The target is a DsrE/DsrF-like protein from the Bacteroidota/Chlorobiota group. Its binding site combines helices, strands and loops, with hydrophobic side chains lying among many charged ones.

Target sequence: MKRATTYLLGVLLISFFVTSLQAQEKDKLQDKEGLFLHITTSYDNPHRLLMPLKMATMMANDKAVLIYMDIEAVKILVKGSKDITHPDFESAHTYIKKLLEMGVEIYACPTCLKVAGFKTEDLMDGIKPANKERFFNFTKGRILSLSY

The binder is a nanobody, starting from this sequence: QVQLQESGGGLVQAGGSLRLSCAASGRTKYVNTMGWFRKAPGKEREFVAAIRLYNGRIYYADSVKGRFAFSRDNAKNTVYLQMNSLKPEDTAVYYCVAVRGFFNLDYIDSEDYYWGQGTQVTVSS

A model of the two together, with the target as the first chain:
Amino acid sequence: MKRATTYLLGVLLISFFVTSLQAQEKDKLQDKEGLFLHITTSYDNPHRLLMPLKMATMMANDKAVLIYMDIEAVKILVKGSKDITHPDFESAHTYIKKLLEMGVEIYACPTCLKVAGFKTEDLMDGIKPANKERFFNFTKGRILSLSY
Amino acid sequence: QVQLQESGGGLVQAGGSLRLSCAASGRTKYVNTMGWFRKAPGKEREFVAAIRLYNGRIYYADSVKGRFAFSRDNAKNTVYLQMNSLKPEDTAVYYCVAVRGFFNLDYIDSEDYYWGQGTQVTVSS
């Protein structure tokens, strides 16, 4: 009787530890501090576009990063858009491709697309029309918000 | 969209080994994560292992760490899960997953997650 009771208690304790450790690993993957980058420029101010794109590539290894682009910035996000280059940076399309490969979400304002004469179907592969819920749930950690 | 073909499940005695494989096809551009989840009867779907494809970093659930080994073949868009020292509590349907976009373990029902149909792993005592 004592051996059977000991085995039952041991099995329960092991199961409880396994569940607790799985929860810790899940939280570790989701508790990153967040960077919300708001970008409003593109062809009108290449430096103001390229710097936050570069910063996002640097941060996305360790932080949750979400990029929201509206106003003039939506214009670089459509299929067939002319690239933006600067000698001290990678190109805008190069940064965007890298960010998408890293799993960074890049959102375009649907209203601003319409103002610029585009539809959401015109967006480059991997770019999404803005989703307000995701602005608040891309991380459980603290969020730094920067606007350019 | 992304299609996933799983294989390698089956019945094995405790202490045995199995190797799962999952091949991805379709719109695999910008798949940034591939991994495995499992669902046992009466339990919620739980994380097993994943790889972040851009840097090759592998994550394991603590319950399988040291027993399971994740690997990939980039040329074939295929990932593998080597499962050693199997226990009856490892019995579950194992699902391959591929993620295009938001990788968040609390949001696995999102449109960014692509799921295989699952392969049964049964570990008898």

All structures and changes in binding described here come from computation, not experiment. Residues are numbered sequentially along each chain, without an antibody numbering scheme. Swaps are always in the binder, and each design is compared with the reference, the best design so far.

The first design combines Y30Q and N32Y in CDR1 with D112Q in CDR3, and it is a poorer predicted binder than the start. In the reference, Y30 lies against target K97, L100, E101 and D125, N32 meets target G103, and D112 forms salt bridges with target K128 and R134. The variant has no reliable pose, and the loss cannot be assigned to any one swap.

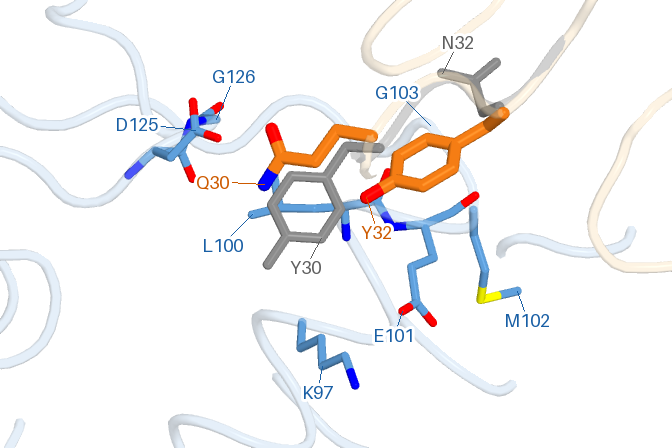
Y30Q and N32Y overlaid on the earlier pose near target L100, E101 and G103, with old side chains gray, new ones orange and target residues blue. In every panel, a dashed line is a polar contact in that particular model; only those that persist from model to model count as bonds in the text.

With D112H alone, computed binding goes up. The aspartate has two salt bridges but also sits near the negative target E105. Histidine rests against E105 and hydrogen-bonds to target Y107 and K128, so relief of charge repulsion may explain the gain. This design becomes the reference.

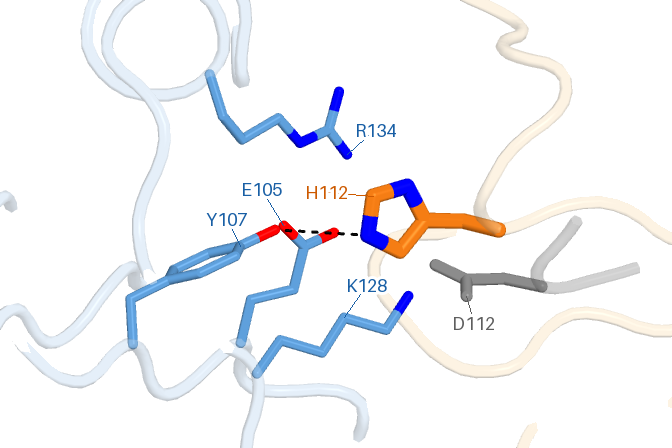
D112H with target E105, Y107, K128 and R134.

Pairing G101S with D109G in CDR3 sends computed binding sharply down. G101 only grazes target G103 and E105, while D109 has a salt bridge to target R134. No dependable pose emerges; losing that charge pair or crowding the glycine's position could each contribute.

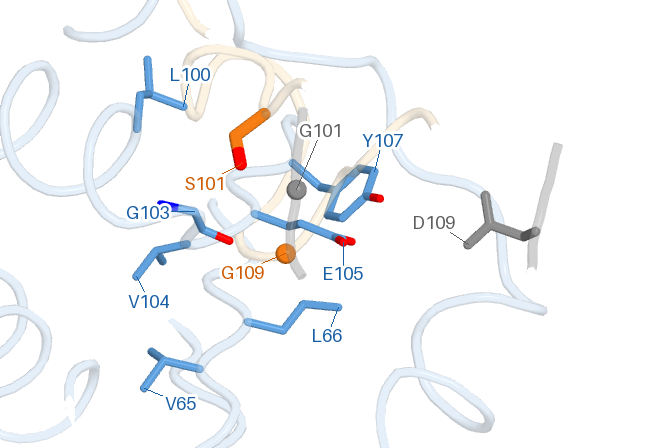
G101S and D109G overlaid on the earlier pose, with target G103, E105 and Y107.

F102R and F103V, also in CDR3, give a better predicted binder. F102 lies across target A64, V65, L66, E105 and F138. Arginine keeps the contacts with A64 and F138 and adds hydrogen bonds to the backbone of target D31 and F138, which may offset the lost ring. Valine touches target L29 as F103 did, and binder N104 gains a hydrogen bond to the backbone of target N137. Both swaps are carried forward.

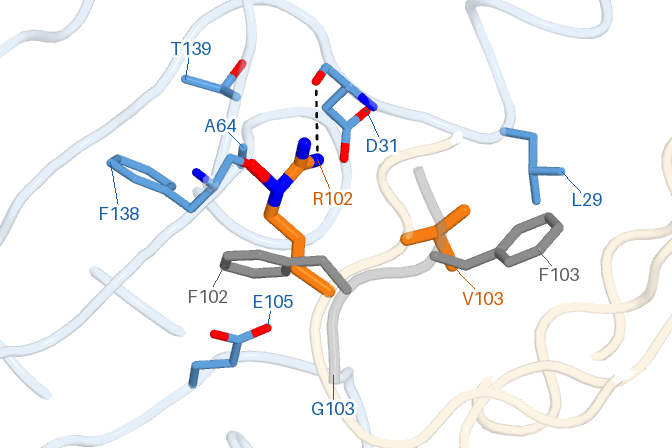
F102R and F103V with target L29, D31, A64, E105 and F138.

In CDR2, R57L with I58P lowers computed binding. R57 sits near the like-charged target K28, I58 brushes target E25, and neither replacement holds a lasting contact. These contacts do not explain the drop, though proline may strain the local backbone.

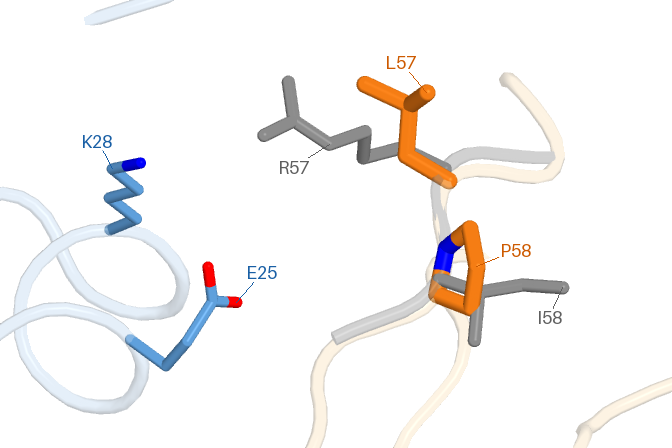
R57L and I58P with target E25 and K28.

The design with Y59H in CDR2 and D106L in CDR3 is a much poorer predicted binder. Y59 covers target E25, K28 and L29, and D106 rests against target K140. A smaller ring and a nonpolar group beside a lysine are both plausible liabilities, but the pose is too uncertain to tell.

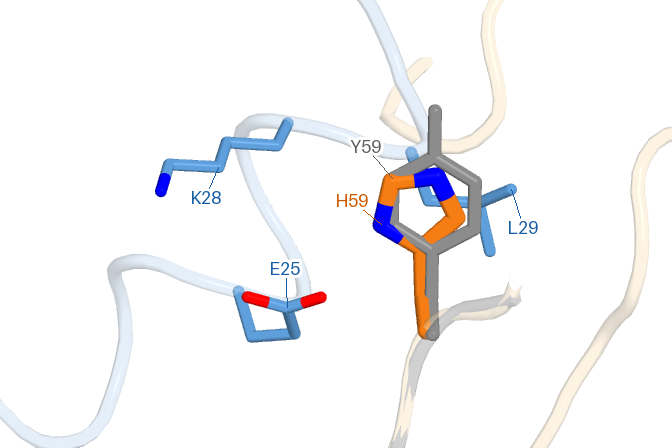
Y59H overlaid on the earlier pose, with target E25, K28 and L29.

After the single CDR3 swap N104S, computed binding falls steeply. The reference's asparagine hydrogen-bonds to the backbone of target N137. Serine is also polar but may be too short to reach, and the variant finds no convincing pose.

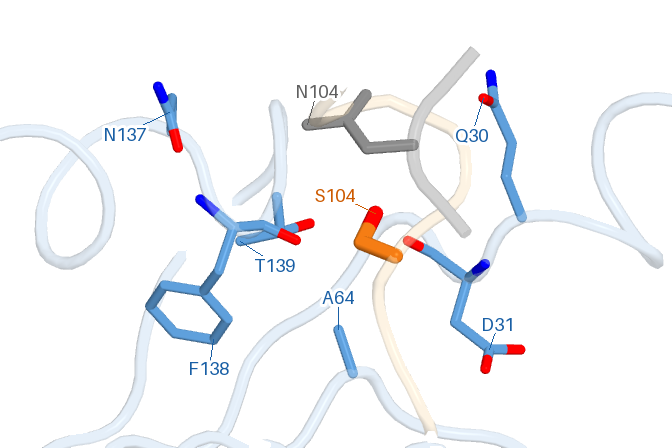
N104S overlaid on the earlier pose, with target N137, F138 and T139.

Y30N together with Y107K makes a far poorer predicted binder. Binder Y30 spreads over target L100, E101, D125 and G126, and binder Y107, in CDR3, leans on target N137. Two broad aromatic surfaces disappear at once, a possible reason the complex can no longer be modelled with confidence.

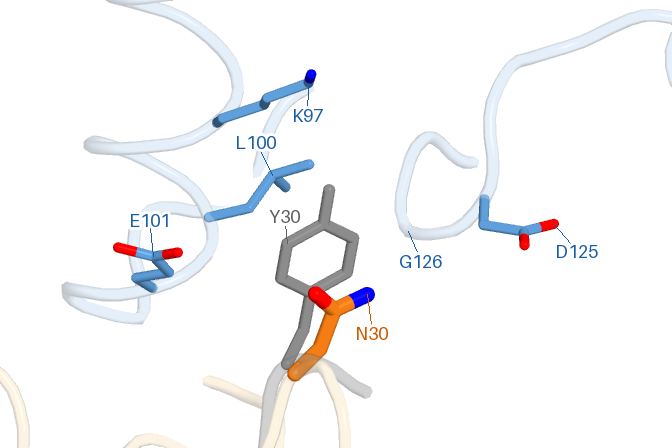
Y30N with target L100, E101, D125 and G126.

Combining Y30V, Y54Q and Y59K also takes computed binding far down. These tyrosines meet the target around L100, M102 and L29, respectively. Their replacements probably cover those hydrophobic side chains less well, although no trustworthy pose is available to confirm it.

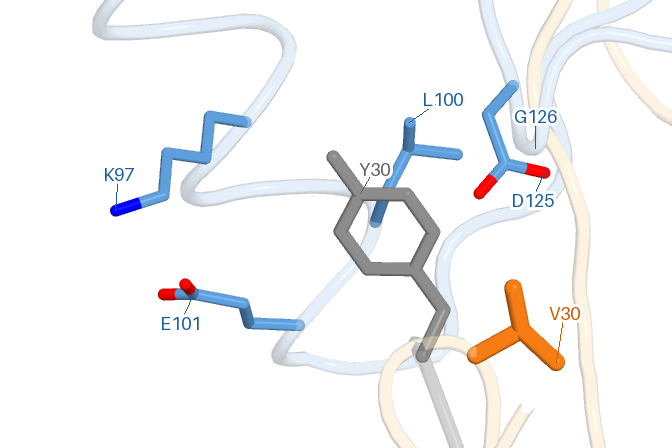
Y30V overlaid on the earlier pose, with target K97, L100, E101 and D125.

G101T by itself yields a much poorer predicted binder, with no reliable pose. Since the glycine hardly contacts target G103 and E105, lost contacts are an unlikely cause. This result and the earlier design containing serine suggest that the loop needs glycine's small size or backbone freedom.

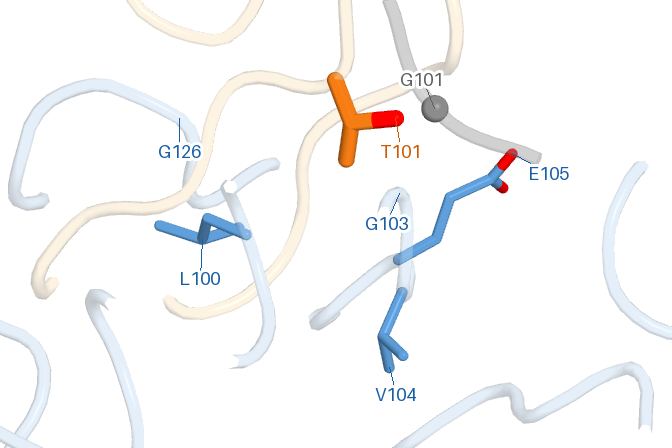
G101T overlaid on the earlier pose, with target G103, V104 and E105.

With Y30F, R100L and D106V, computed binding drops heavily. The swaps remove the hydroxyl of Y30, the CDR3 salt bridge from R100 to target D125, and the acid beside target K140. More hydrophobic side chains may suit these charged surroundings badly, but the pose is unresolved and their effects cannot be separated.

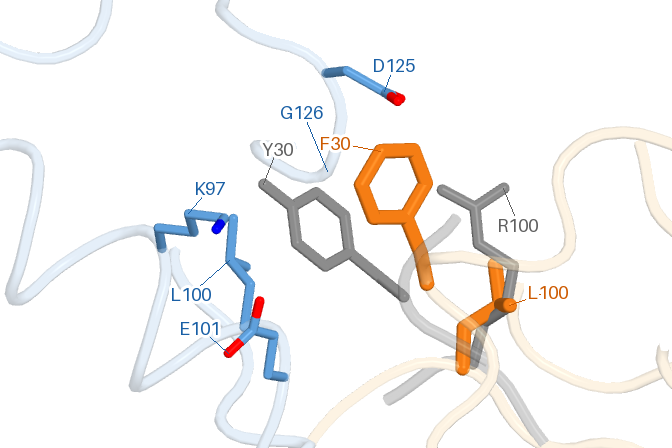
Y30F and R100L overlaid on the earlier pose, with target L100, E101 and D125.

D106G alone produces a far poorer predicted binder, again without a dependable pose. Glycine removes the side chain that lies against target K140. As the designs with leucine and valine here also lose ground, the position probably needs aspartate's polarity or charge, and bulk alone seems insufficient.

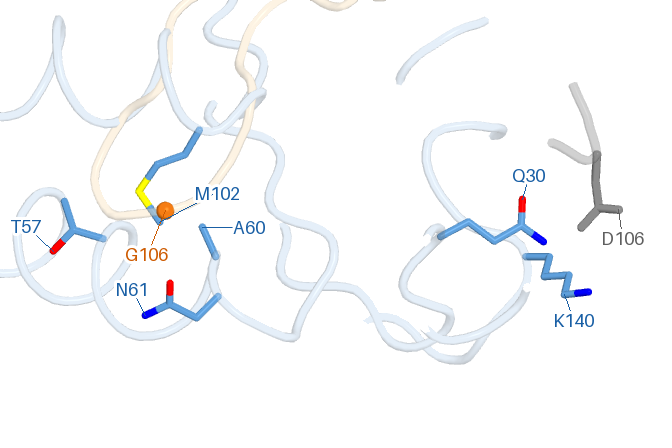
D106G overlaid on the earlier pose, with target Q30, N61 and K140.

V103F and H112D restore two starting residues, and computed binding goes up. D112 regains its salt bridges to target K128 and R134 despite the nearby target E105, which binder R102 now contacts. F103 makes no persistent contact, whereas valine touched target L29. The arginine may ease the repulsion between the two acids, which would explain why the preference at 112 appears to reverse. This new reference differs from the start only by F102R.

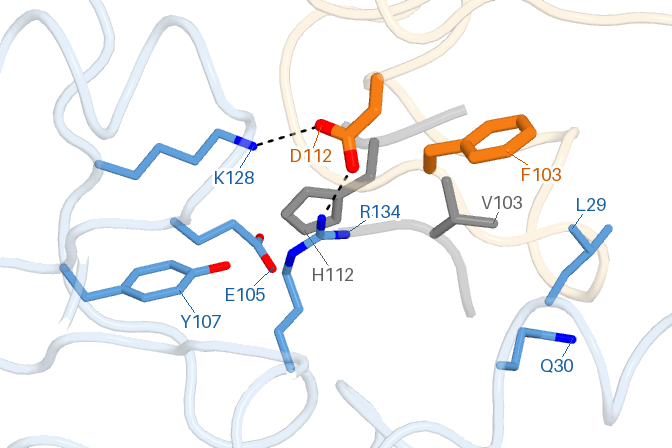
H112D and V103F with target L29, E105, K128 and R134.

Y59D plus Y107H is a much poorer predicted binder. Aspartate still touches target L29, and histidine reaches target N137, where the reference's tyrosine has no stable contact. However, binder R52 loses its hydrogen bond to the backbone of target M102. That loss, or a charge placed against leucine, may outweigh the added contact.

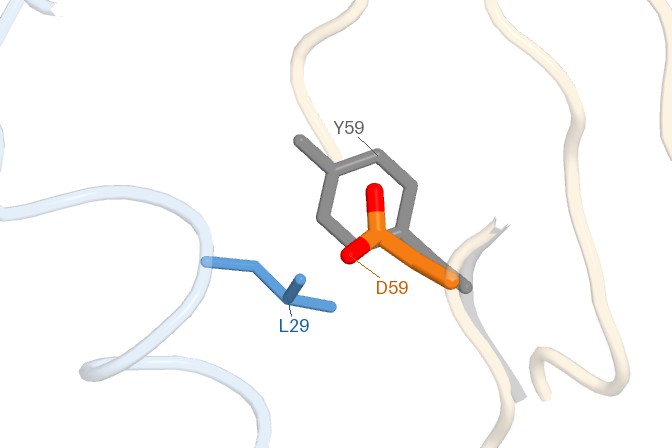
Y59D with target L29.

For R100W, computed binding goes down a long way. Arginine pairs with target D125, whereas tryptophan is neutral and bulky, and the variant settles into no clear pose. Either the missing charge or the large ring could be responsible.

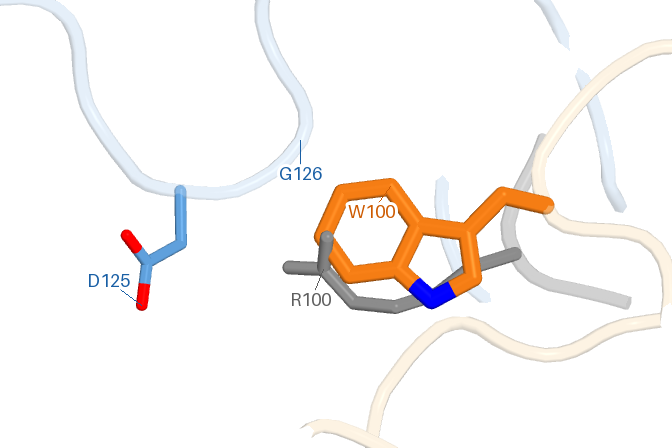
R100W with target D125 and G126.

R57Y, R100K and R102I together make a far better predicted binder. R102 has a salt bridge to target E105 but lies close to the positive target R134. Isoleucine instead sits on target A64, V65, E105 and F138, with backbone hydrogen bonds to target G103 and E105, much as phenylalanine did earlier. Y57 only brushes target E25. K100 gives up the salt bridge to target D125 and lightly touches target L100 and G103. As the pose shifts, binder K29 pairs with D125, and binder R27 lets go of it. The hydrophobic fit of I102 is an attractive explanation, but no swap is tested alone. All three enter the reference.

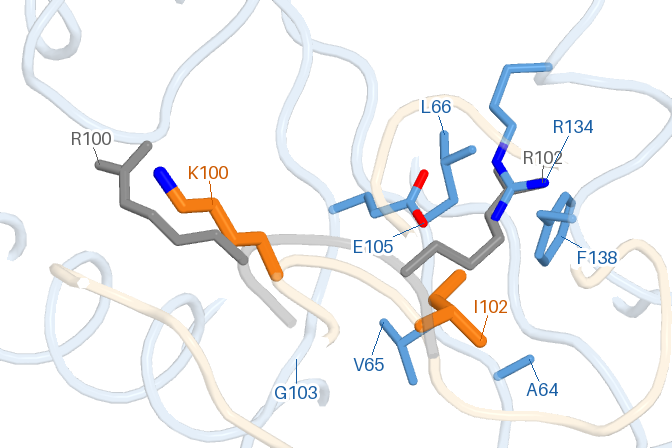
R102I and R100K with target A64, V65, E105, R134 and F138.

I58G, K100I and S110F bring computed binding sharply down. In CDR3, F110 lies against target R134, which serine only grazed, while I100 has no lasting contact. G58 brushes target K26, where isoleucine brushed target E25. The pose moves, and binder F103, N104 and L105 lose contacts or backbone hydrogen bonds with target K32 and L29, probably costing more than the new ring provides.

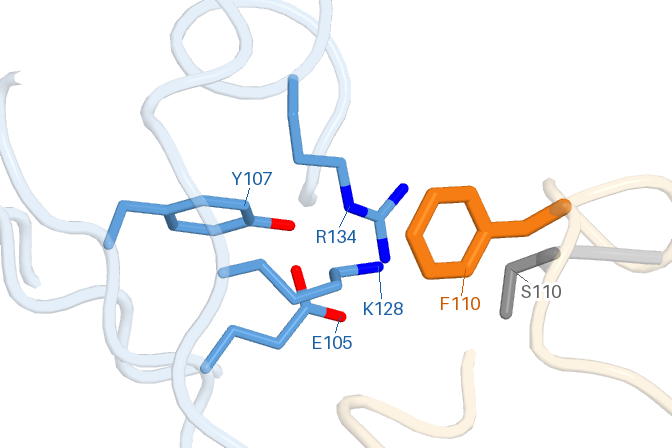
S110F with target E105, Y107, K128 and R134.

The best design overall therefore carries R57Y, R100K and F102I relative to the start. It is a far better predicted binder than the starting nanobody, and its interface is modelled with confidence.

Final sequence: QVQLQESGGGLVQAGGSLRLSCAASGRTKYVNTMGWFRKAPGKEREFVAAIRLYNGYIYYADSVKGRFAFSRDNAKNTVYLQMNSLKPEDTAVYYCVAVKGIFNLDYIDSEDYYWGQGTQVTVSS

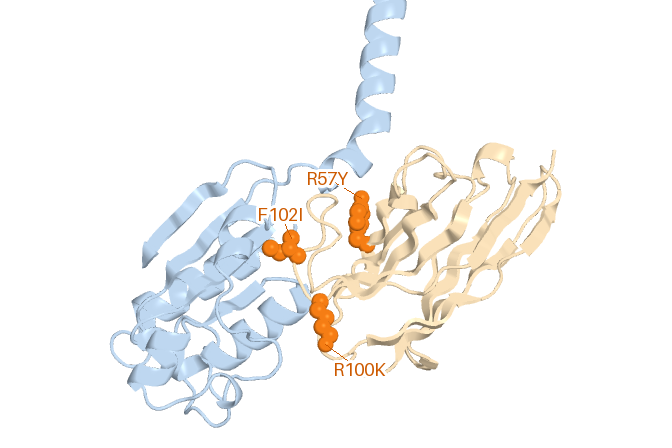
The whole final complex, with the target pale blue, the binder pale orange and side chains that differ from the start as orange spheres.

For this target, the predictions favor an interface centered on CDR3. In the best design, a hydrophobic side chain at binder position 102 covers target A64, V65 and F138 while its backbone bonds to target G103 and E105. Single swaps argue most directly for keeping a glycine at binder 101, an asparagine at 104 that reaches the target backbone, and an aspartate at 106 beside target K140.

Around that center, the predictions favor tyrosines at binder 30, 54 and 59, over target L100, M102 and L29, although these are only tested in combined swaps. Binder F47, F103 and L105 help cover target L29, and binder R52 bonds to the target backbone. Complementary charges complete the interface: binder K29 with target D125, K65 with target E25, and E111 and D112 with target K128. The best choice at binder 112 seems to depend on its neighbors, while 100 fares best as lysine or arginine. The predictions discourage hydrophobic side chains at binder 100 or 106, added bulk at 101, and new contacts that come at the expense of existing backbone hydrogen bonds.